# A nanobody against a 4Fe-4S ferredoxin-type protein

The surface this nanobody covers is made of a short helix, neighbouring strands and several loops on a 4Fe-4S ferredoxin-type domain-containing protein from an Anaerolineae bacterium. All structures and outcomes here are computed, and no binding measurements are involved.

Target: MAKRRGLVVNLERCTGCFACEVACKQEHNLPEGEKWIHVETLGPYEVNGELAMDFVPLATDKCDFCKSRVAAGREPFCVETCPTQALALHDEEQILCLLRTGPRIQICKMGD

Starting nanobody: QVQLQESGGGLVQAGGSLRLSCTASGRSLSLYNTGWFRQAPGKDREFVAAINSSGGITDNAGSVKGRFTISRDNAKNTVYLQMNSLKPEDTAVYYCAATFFGLRPRTELWDYWGQGTQVTVSS

Backbone model:
Amino acid sequence: MAKRRGLVVNLERCTGCFACEVACKQEHNLPEGEKWIHVETLGPYEVNGELAMDFVPLATDKCDFCKSRVAAGREPFCVETCPTQALALHDEEQILCLLRTGPRIQICKMGD
Amino acid sequence: QVQLQESGGGLVQAGGSLRLSCTASGRSLSLYNTGWFRQAPGKDREFVAAINSSGGITDNAGSVKGRFTISRDNAKNTVYLQMNSLKPEDTAVYYCAATFFGLRPRTELWDYWGQGTQVTVSS
């Protein structure tokens, strides 16, 4: 089984609500202005004659995939809190399979 | 891509037990979170239980908590729903579903679905 893990986002589901930023701040008791995950806004651009925007959560090098939470049998808090379930923490095999489903999957951070 | 097939449904008396199976082909179920939903005639499809890809996290609807147990056997590429203390109100078509993302009880968040298996609980 692959041991390397990554946080991934389904761009079709992410609404840019910033719940992941808030959850990460609460879980790690982050000081004001510090983010271990940040939502980037992409667009607007045109798709099939309609305007669209994407929101991409991107994790910094300080993100540890909520290792304490995961060791306790829970998911990262950004994953758990996401109202549209746009985020997941997966191993390499899962990520490779998921990337083959289409171009609307992005890696937020790969671990070592 | 993943194809899901439910089995193990049937007719059972109230108070009885059944075990449903969801077997996958095309892909390993170990890659997916898997859930069970059910739909009684004239009602919307409702969440029953879910298990994440590793099996370490489960969730159950309140109406079945303590009576139904979801589990997985990745060697058999199968997820189970053990249904105990069955009641007539458990009568429904039971559906297996899979997703890479989350365990929430909203049907639109589950990407792959089986055809369903009928469970009928007689009084």
């Amino acid at each position: 089984m692959a041991k390397r893990r990554g946080l991934v986002v389904n761009l079709e589901r992410c609404t840019g609500c910033f719940a992941c930023e808030v959850a990460c701040k609460q879980e790690h008791n982050l000081p004001e202005g510090e983010k271990w995950i940040h939502v980037e806004t992409l667009g607007p651009y045109e798709v099939n004659g309609e305007l669209a925007m994407d929101f991409v959560p991107l994790a910094t090098d300080k993100c540890d995939f909520c290792k304490s939470r995961v060791a306790a049998g829970r998911e990262p808090f950004c994953v758990e809190t996401c109202p549209t379930q746009a985020l997941a923490l997966h191993d390499e095999e899962q990520i490779l399979c998921l990337l083959r489903t289409g171009p609307r999957i992005q890696i937020c951070k790969m671990g070592d | 891509q993943v194809q899901l097939q439910e089995s193990g449904g049937g007719l059972v008396q109230a108070g009885g037990s059944l075990r449903l199976s969801c077997t996958a082909s095309g892909r390993s179920l170990s890659l997916y979170n898997t859930g069970w939903f059910r739909q009684a005639p004239g009602k919307d499809r409702e969440f029953v239980a879910a298990i994440n890809s590793s099996g370490g996290i489960t969730d159950n609807a309140g109406s079945v908590k303590g009576r139904f147990t979801i589990s997985r056997d990745n060697a058999k590429n199968t997820v189970y729903l053990q249904m105990n203390s069955l009641k007539p109100e458990d009568t429904a078509v039971y559906y297996c579903a899979a997703t890479f993302f989350g365990l929430r009880p909203r049907t639109e968040l589950w990407d792959y679905w089986g055809q369903g298996t009928q469970v009928t609980v007689s009084s």

Numbering runs sequentially along each chain, without an antibody scheme. Each design mutates the incumbent, the best binder so far, and is compared with it.

## Design 1: R104->K

Binder R104, in CDR3, hydrogen-bonds to the backbone of target E80 and C82 and packs against P83 and Q85. R104->K is expected to leave affinity about intact, and the incumbent stays. Lysine loses the bonds to E80 and C82 but keeps the packing and a backbone bond to Q85, which suggests the lost bonds are dispensable here.

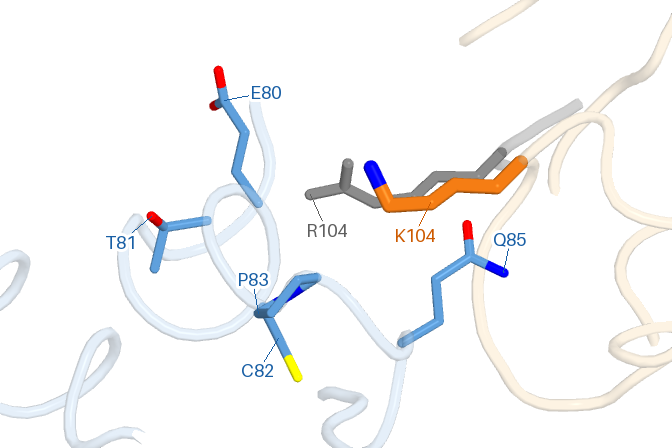
R104->K near target E80, C82, P83 and Q85, with the old side chain gray, the new one orange and target residues blue. The close-ups each come from a single predicted structure, whose polar contacts are dashed; a bond that most other predictions lack is treated as absent in the text.

## Design 2: L109->I + D111->E

In CDR3, binder L109 packs against target R13 and Q85, while D111 forms a salt bridge with R13. The variant shows reduced predicted binding and is dropped. Isoleucine preserves the leucine's contacts, but glutamate only grazes R13. The longer acid may misplace its charge, although neither mutation is tested alone.

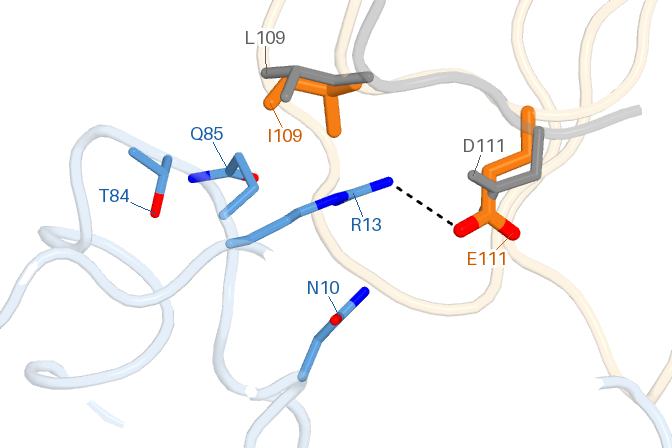
L109->I + D111->E near target N10, R13, T84 and Q85.

## Design 3: F100->D + F101->N

Binder F100, in CDR3, rests on target C97 and L98 and makes a backbone hydrogen bond to H90. Its neighbour F101 fills a pocket lined by target V8 to N10, Q85 to A88, L98 and I105. The predicted effect is strongly unfavorable. No reliable complex emerges, probably because small polar side chains cannot cover this largely nonpolar surface.

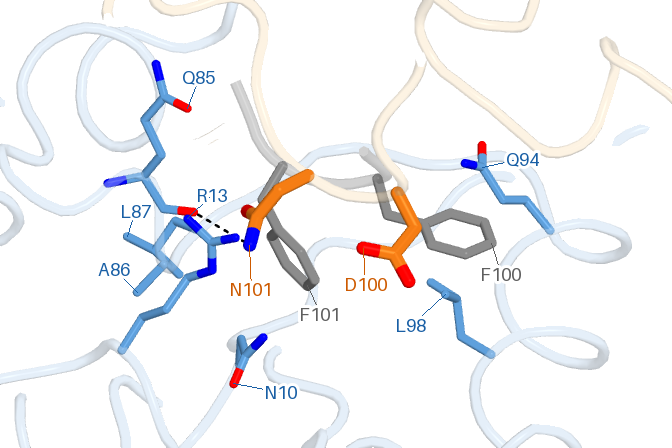
F100->D + F101->N near target R13, Q85, L87 and L98.

## Design 4: F100->L + L109->Y

Binder F100 covers target C97 and L98, and L109 lies against R13 and Q85. This variant should bind far less tightly than the incumbent. Its placement is uncertain. Leucine may cover too little of the helix, or tyrosine may fit poorly near R13.

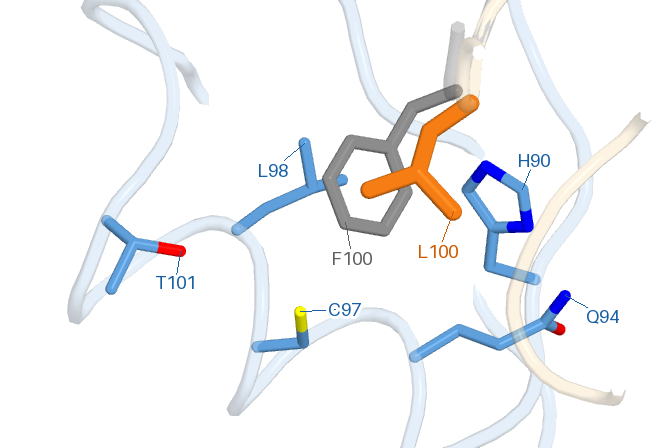
F100->L near target H90, C97 and L98.

## Design 5: S54->F

Binder S54, in CDR2, has no steady contact with the target. S54->F is expected to lower affinity. The model no longer settles on a binding mode, so contacts cannot explain the loss, though a bulky ring may crowd the edge of the interface.

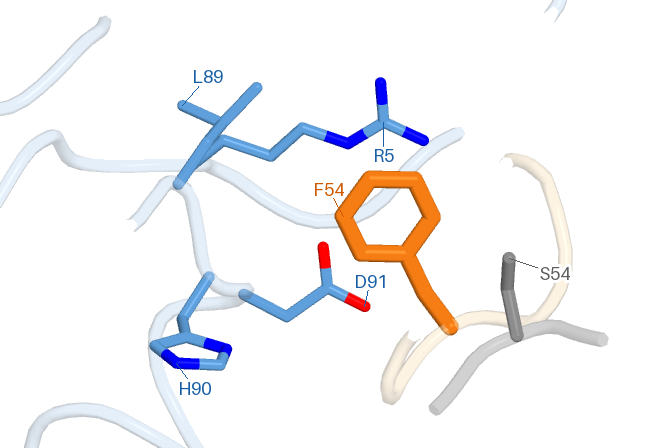
S54->F near target R5, L89, H90 and D91.

## Design 6: F100->E

This mutation alone replaces the binder ring that rests on target C97 and L98. The variant shows greatly reduced predicted binding, with no dependable docking. The loss belongs to position 100, where a carboxylate presumably gives up hydration without replacing the ring's nonpolar packing.

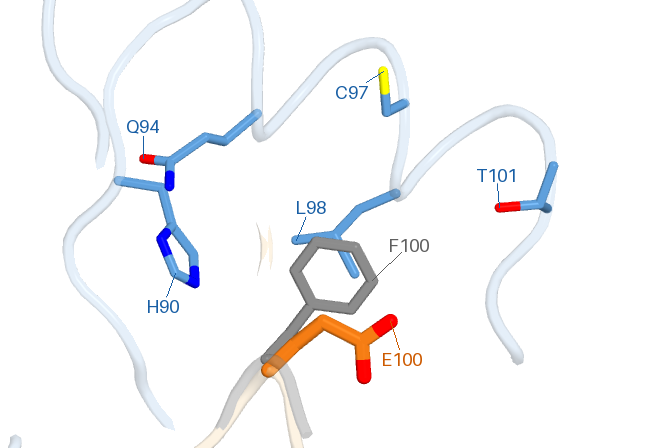
F100->E near target H90, Q94, C97 and L98.

## Design 7: S53->G + F101->Y

Binder S53, in CDR2, hydrogen-bonds to target Q94, and F101 occupies the pocket. The pair is predicted to be strongly unfavorable and yields no trustworthy complex. Glycine removes a bonding hydroxyl, while tyrosine may bury one without a partner; either could be responsible.

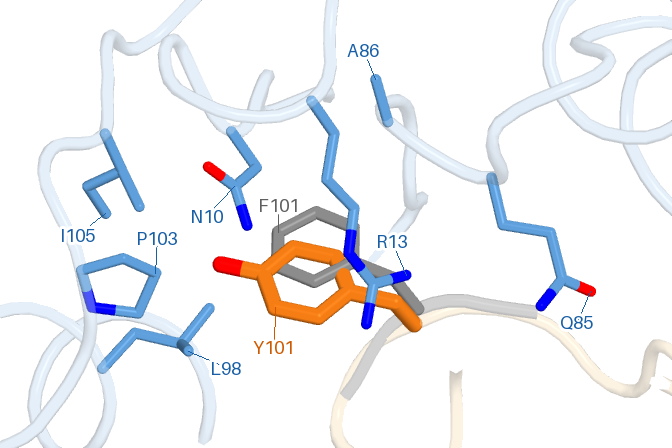
F101->Y near target N10, Q85, L98 and I105.

## Design 8: R27->K + F101->W

Binder R27, in CDR1, packs on target C97 close to the like charge of target R100. Binder F101 fills the pocket and makes backbone bonds to R13 and Q85. The variant should bind more tightly, and it becomes the incumbent.

Lysine keeps the C97 contact without the close approach to target R100. Tryptophan keeps the pocket contacts and trades the bond to R13 for packing against it. Less repulsion, a fuller pocket or both could account for the gain.

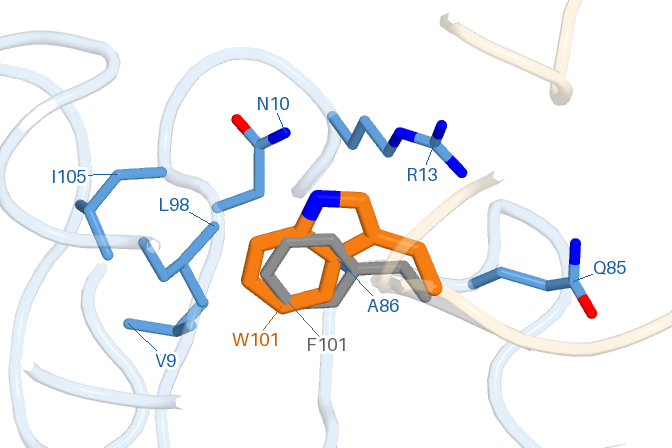
F101->W near target V9, R13, Q85, L98 and I105.

## Design 9: L31->S

Binder L31, in CDR1, packs against E93, Q94 and C97 on the target helix and makes a backbone bond to Q94. L31->S is expected to lower affinity sharply. Serine retains only packing on Q94, so leucine's nonpolar bulk probably seats this loop on the helix.

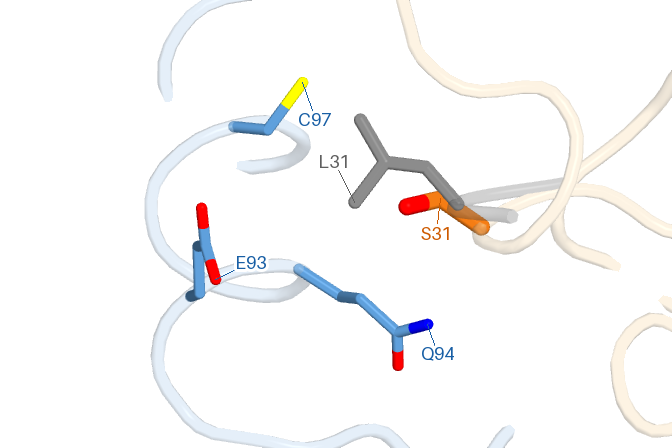
L31->S near target E93, Q94 and C97.

## Design 10: I57->T + W101->T

In the incumbent, binder I57 of CDR2 just brushes target G73 and E75, while W101 fills the pocket. The variant shows much weaker predicted binding and has no well-defined position on the target. An emptied pocket is the likelier cause, but I57->T may contribute.

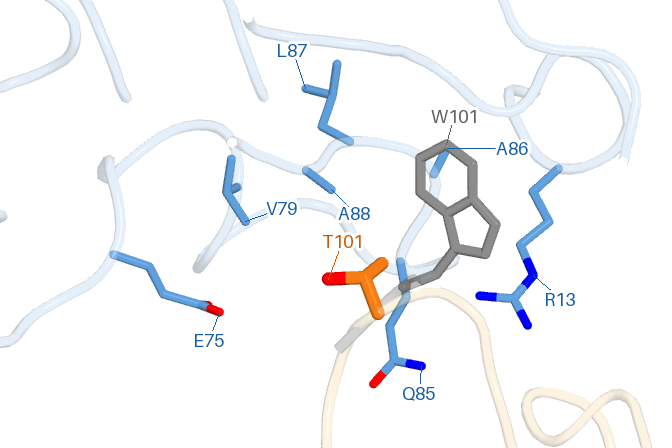
W101->T near target R13, Q85, A86, L87 and A88.

## Design 11: L109->F + Y112->W

Binder L109 packs on target R13 and Q85, and Y112, also in CDR3, makes only a glancing contact with target T101. The predicted effect is favorable, and both mutations enter the incumbent. F109 keeps the backbone bond to R13 and packs on R13 and T84, while W112 now packs on target T101. Larger rings plausibly extend the covered surface, though their contributions cannot be separated.

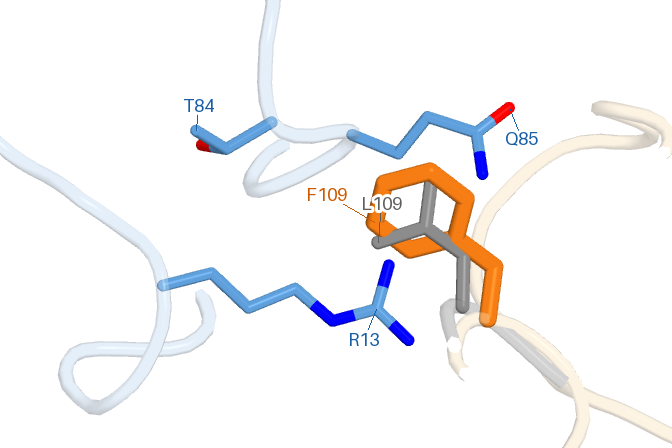
L109->F near target R13, T84 and Q85.

## Design 12: F100->N + R104->V

Binder F100 now packs on target H90 as well as C97 and L98, and R104 bonds to the backbone of C82 and P83. This variant should bind far less tightly than the incumbent. No credible complex is found. Asparagine probably covers the helix poorly, and valine lacks arginine's reach and hydrogen-bond donors.

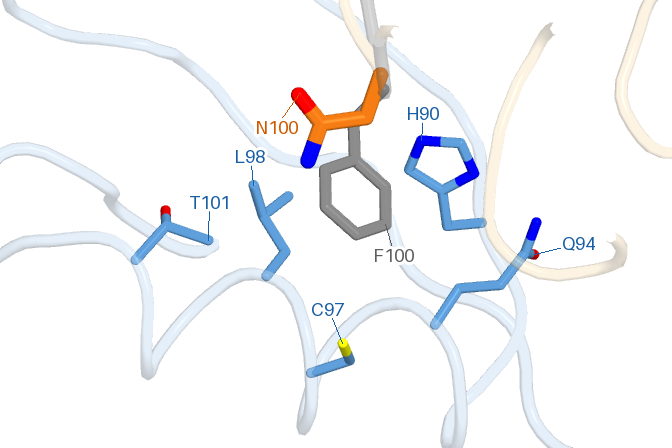
F100->N near target H90, C97 and L98, with the variant laid onto the earlier design's pose.

## Design 13: L31->D + F100->L

Binder L31 and F100 both lean on the target helix and share C97. The two mutations are expected to lower affinity greatly, and the docking becomes unreliable. Aspartate would put a negative charge near target E93, and leucine removes a ring, so both helix contacts may suffer.

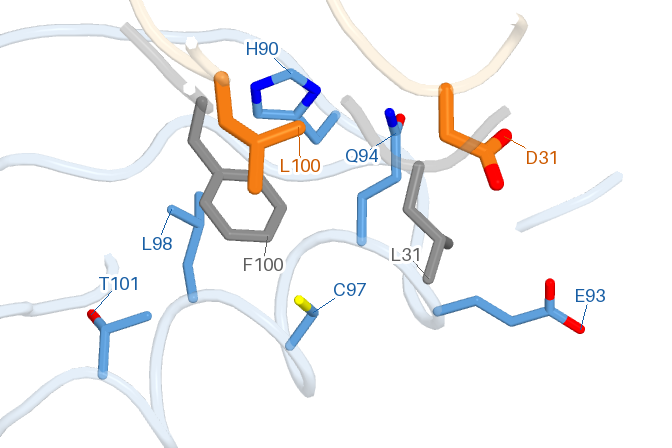
L31->D + F100->L near target H90, E93, Q94, C97 and L98.

## Design 14: L103->T

Binder L103, in CDR3, engages target Q85 through a backbone hydrogen bond. The L103->T variant shows improved predicted binding and becomes the incumbent. Threonine keeps that bond, while binder R104 stops packing on target P83. These contacts do not explain the gain; a smaller, polar side chain may simply suit a position that does no packing against the target.

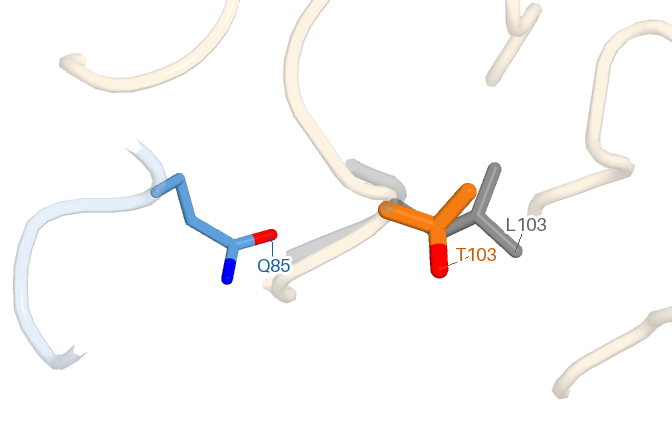
L103->T beside target Q85.

## Design 15: F100->P + R104->K

Binder F100 packs on target H90, C97 and L98, and R104 bonds to the backbone of E80, C82 and P83. The combination is predicted to be strongly unfavorable.

Proline keeps the H90 backbone bond but packs only on L98, and lysine loses the bonds to E80, C82 and P83. Elsewhere, binder W101 gains a backbone bond to Q85, but L31 loses E93 and C97, and S53 loses its bond to Q94. Since R104->K alone was neutral in the starting design, proline is the likelier cause.

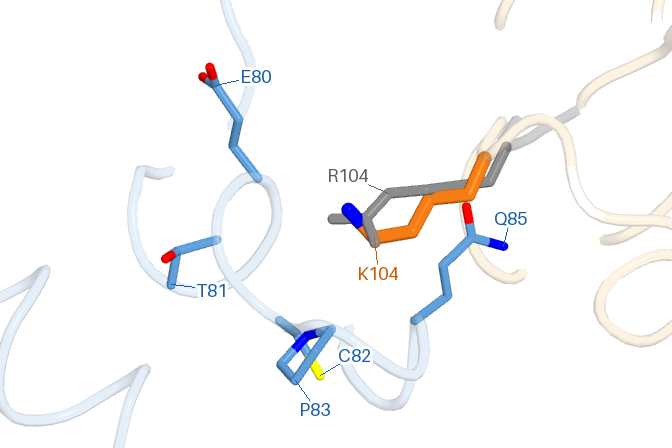
R104->K near target E80, T81, C82, P83 and Q85.

## Design 16: T99->Q + F100->H

Binder T99, in CDR3, hardly reaches target R13, while F100 spans H90, C97 and L98. The variant should bind far less tightly than the incumbent. Glutamine gains a hydrogen bond to Q85, and histidine keeps the H90 bond but packs only on L98.

Binder L31 also loses its backbone bond to Q94, D111 loses its salt bridge, and K27 comes close to target R100. The pair appears to unsettle the wider interface by more than a new bond can repay.

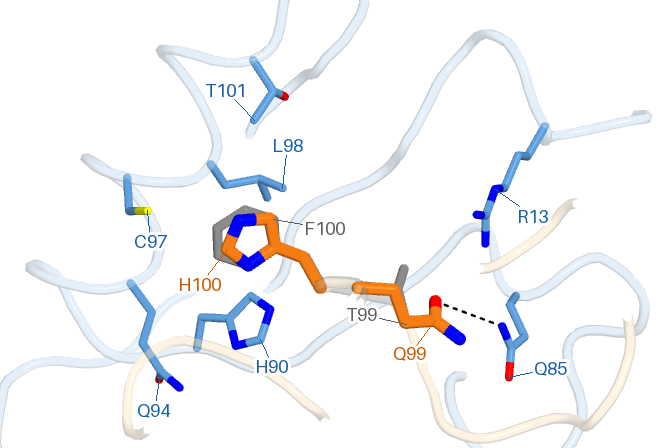
T99->Q + F100->H near target R13, Q85, H90, C97 and L98.

## Design 17: F100->Y + G102->I

Binder F100 lies on the helix, and G102, in CDR3, only skims target Q85. These mutations are expected to lower affinity sharply, and no convincing complex results. Tyrosine's hydroxyl may fit badly, or isoleucine may obstruct a backbone shape that glycine allows.

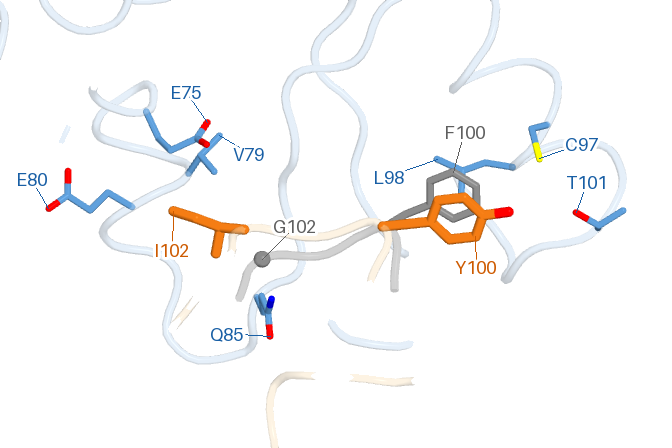
F100->Y + G102->I near target V79, Q85, C97 and L98.

## The resulting nanobody

The best design overall is design 14, which carries R27->K + F101->W + L103->T + L109->F + Y112->W. It is predicted to bind far better than the starting nanobody, with a confidently modelled interface.

Final nanobody: QVQLQESGGGLVQAGGSLRLSCTASGKSLSLYNTGWFRQAPGKDREFVAAINSSGGITDNAGSVKGRFTISRDNAKNTVYLQMNSLKPEDTAVYYCAATFWGTRPRTEFWDWWGQGTQVTVSS

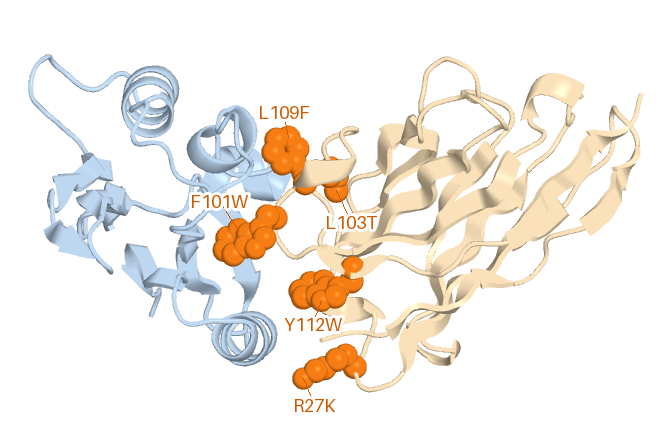
The whole final complex, with the target pale blue, the binder pale orange and side chains that differ from the start as orange spheres.

## What this target wants from a binder

The predictions favor a hydrophobic centre. Binder position 101 suits phenylalanine or tryptophan, filling the pocket between the target's strands and L98. Position 100 favors phenylalanine against H90, C97 and L98: every design replacing it fares far worse, although only glutamate is tested alone. Leucine at binder position 31 covers the helix at E93, Q94 and C97.

Around this centre, the models favor aspartate at binder position 111 for the salt bridge to target R13, and threonine at 103 beside Q85. Position 104 accepts a long, basic side chain, with arginine and lysine about equal in the starting design. Lysine at 27 and large aromatics at 109 and 112 are supported only as parts of paired mutations.

The predictions argue against small or charged replacements for the central hydrophobic residues, against phenylalanine at binder position 54, and against trading nonpolar packing for an extra hydrogen bond.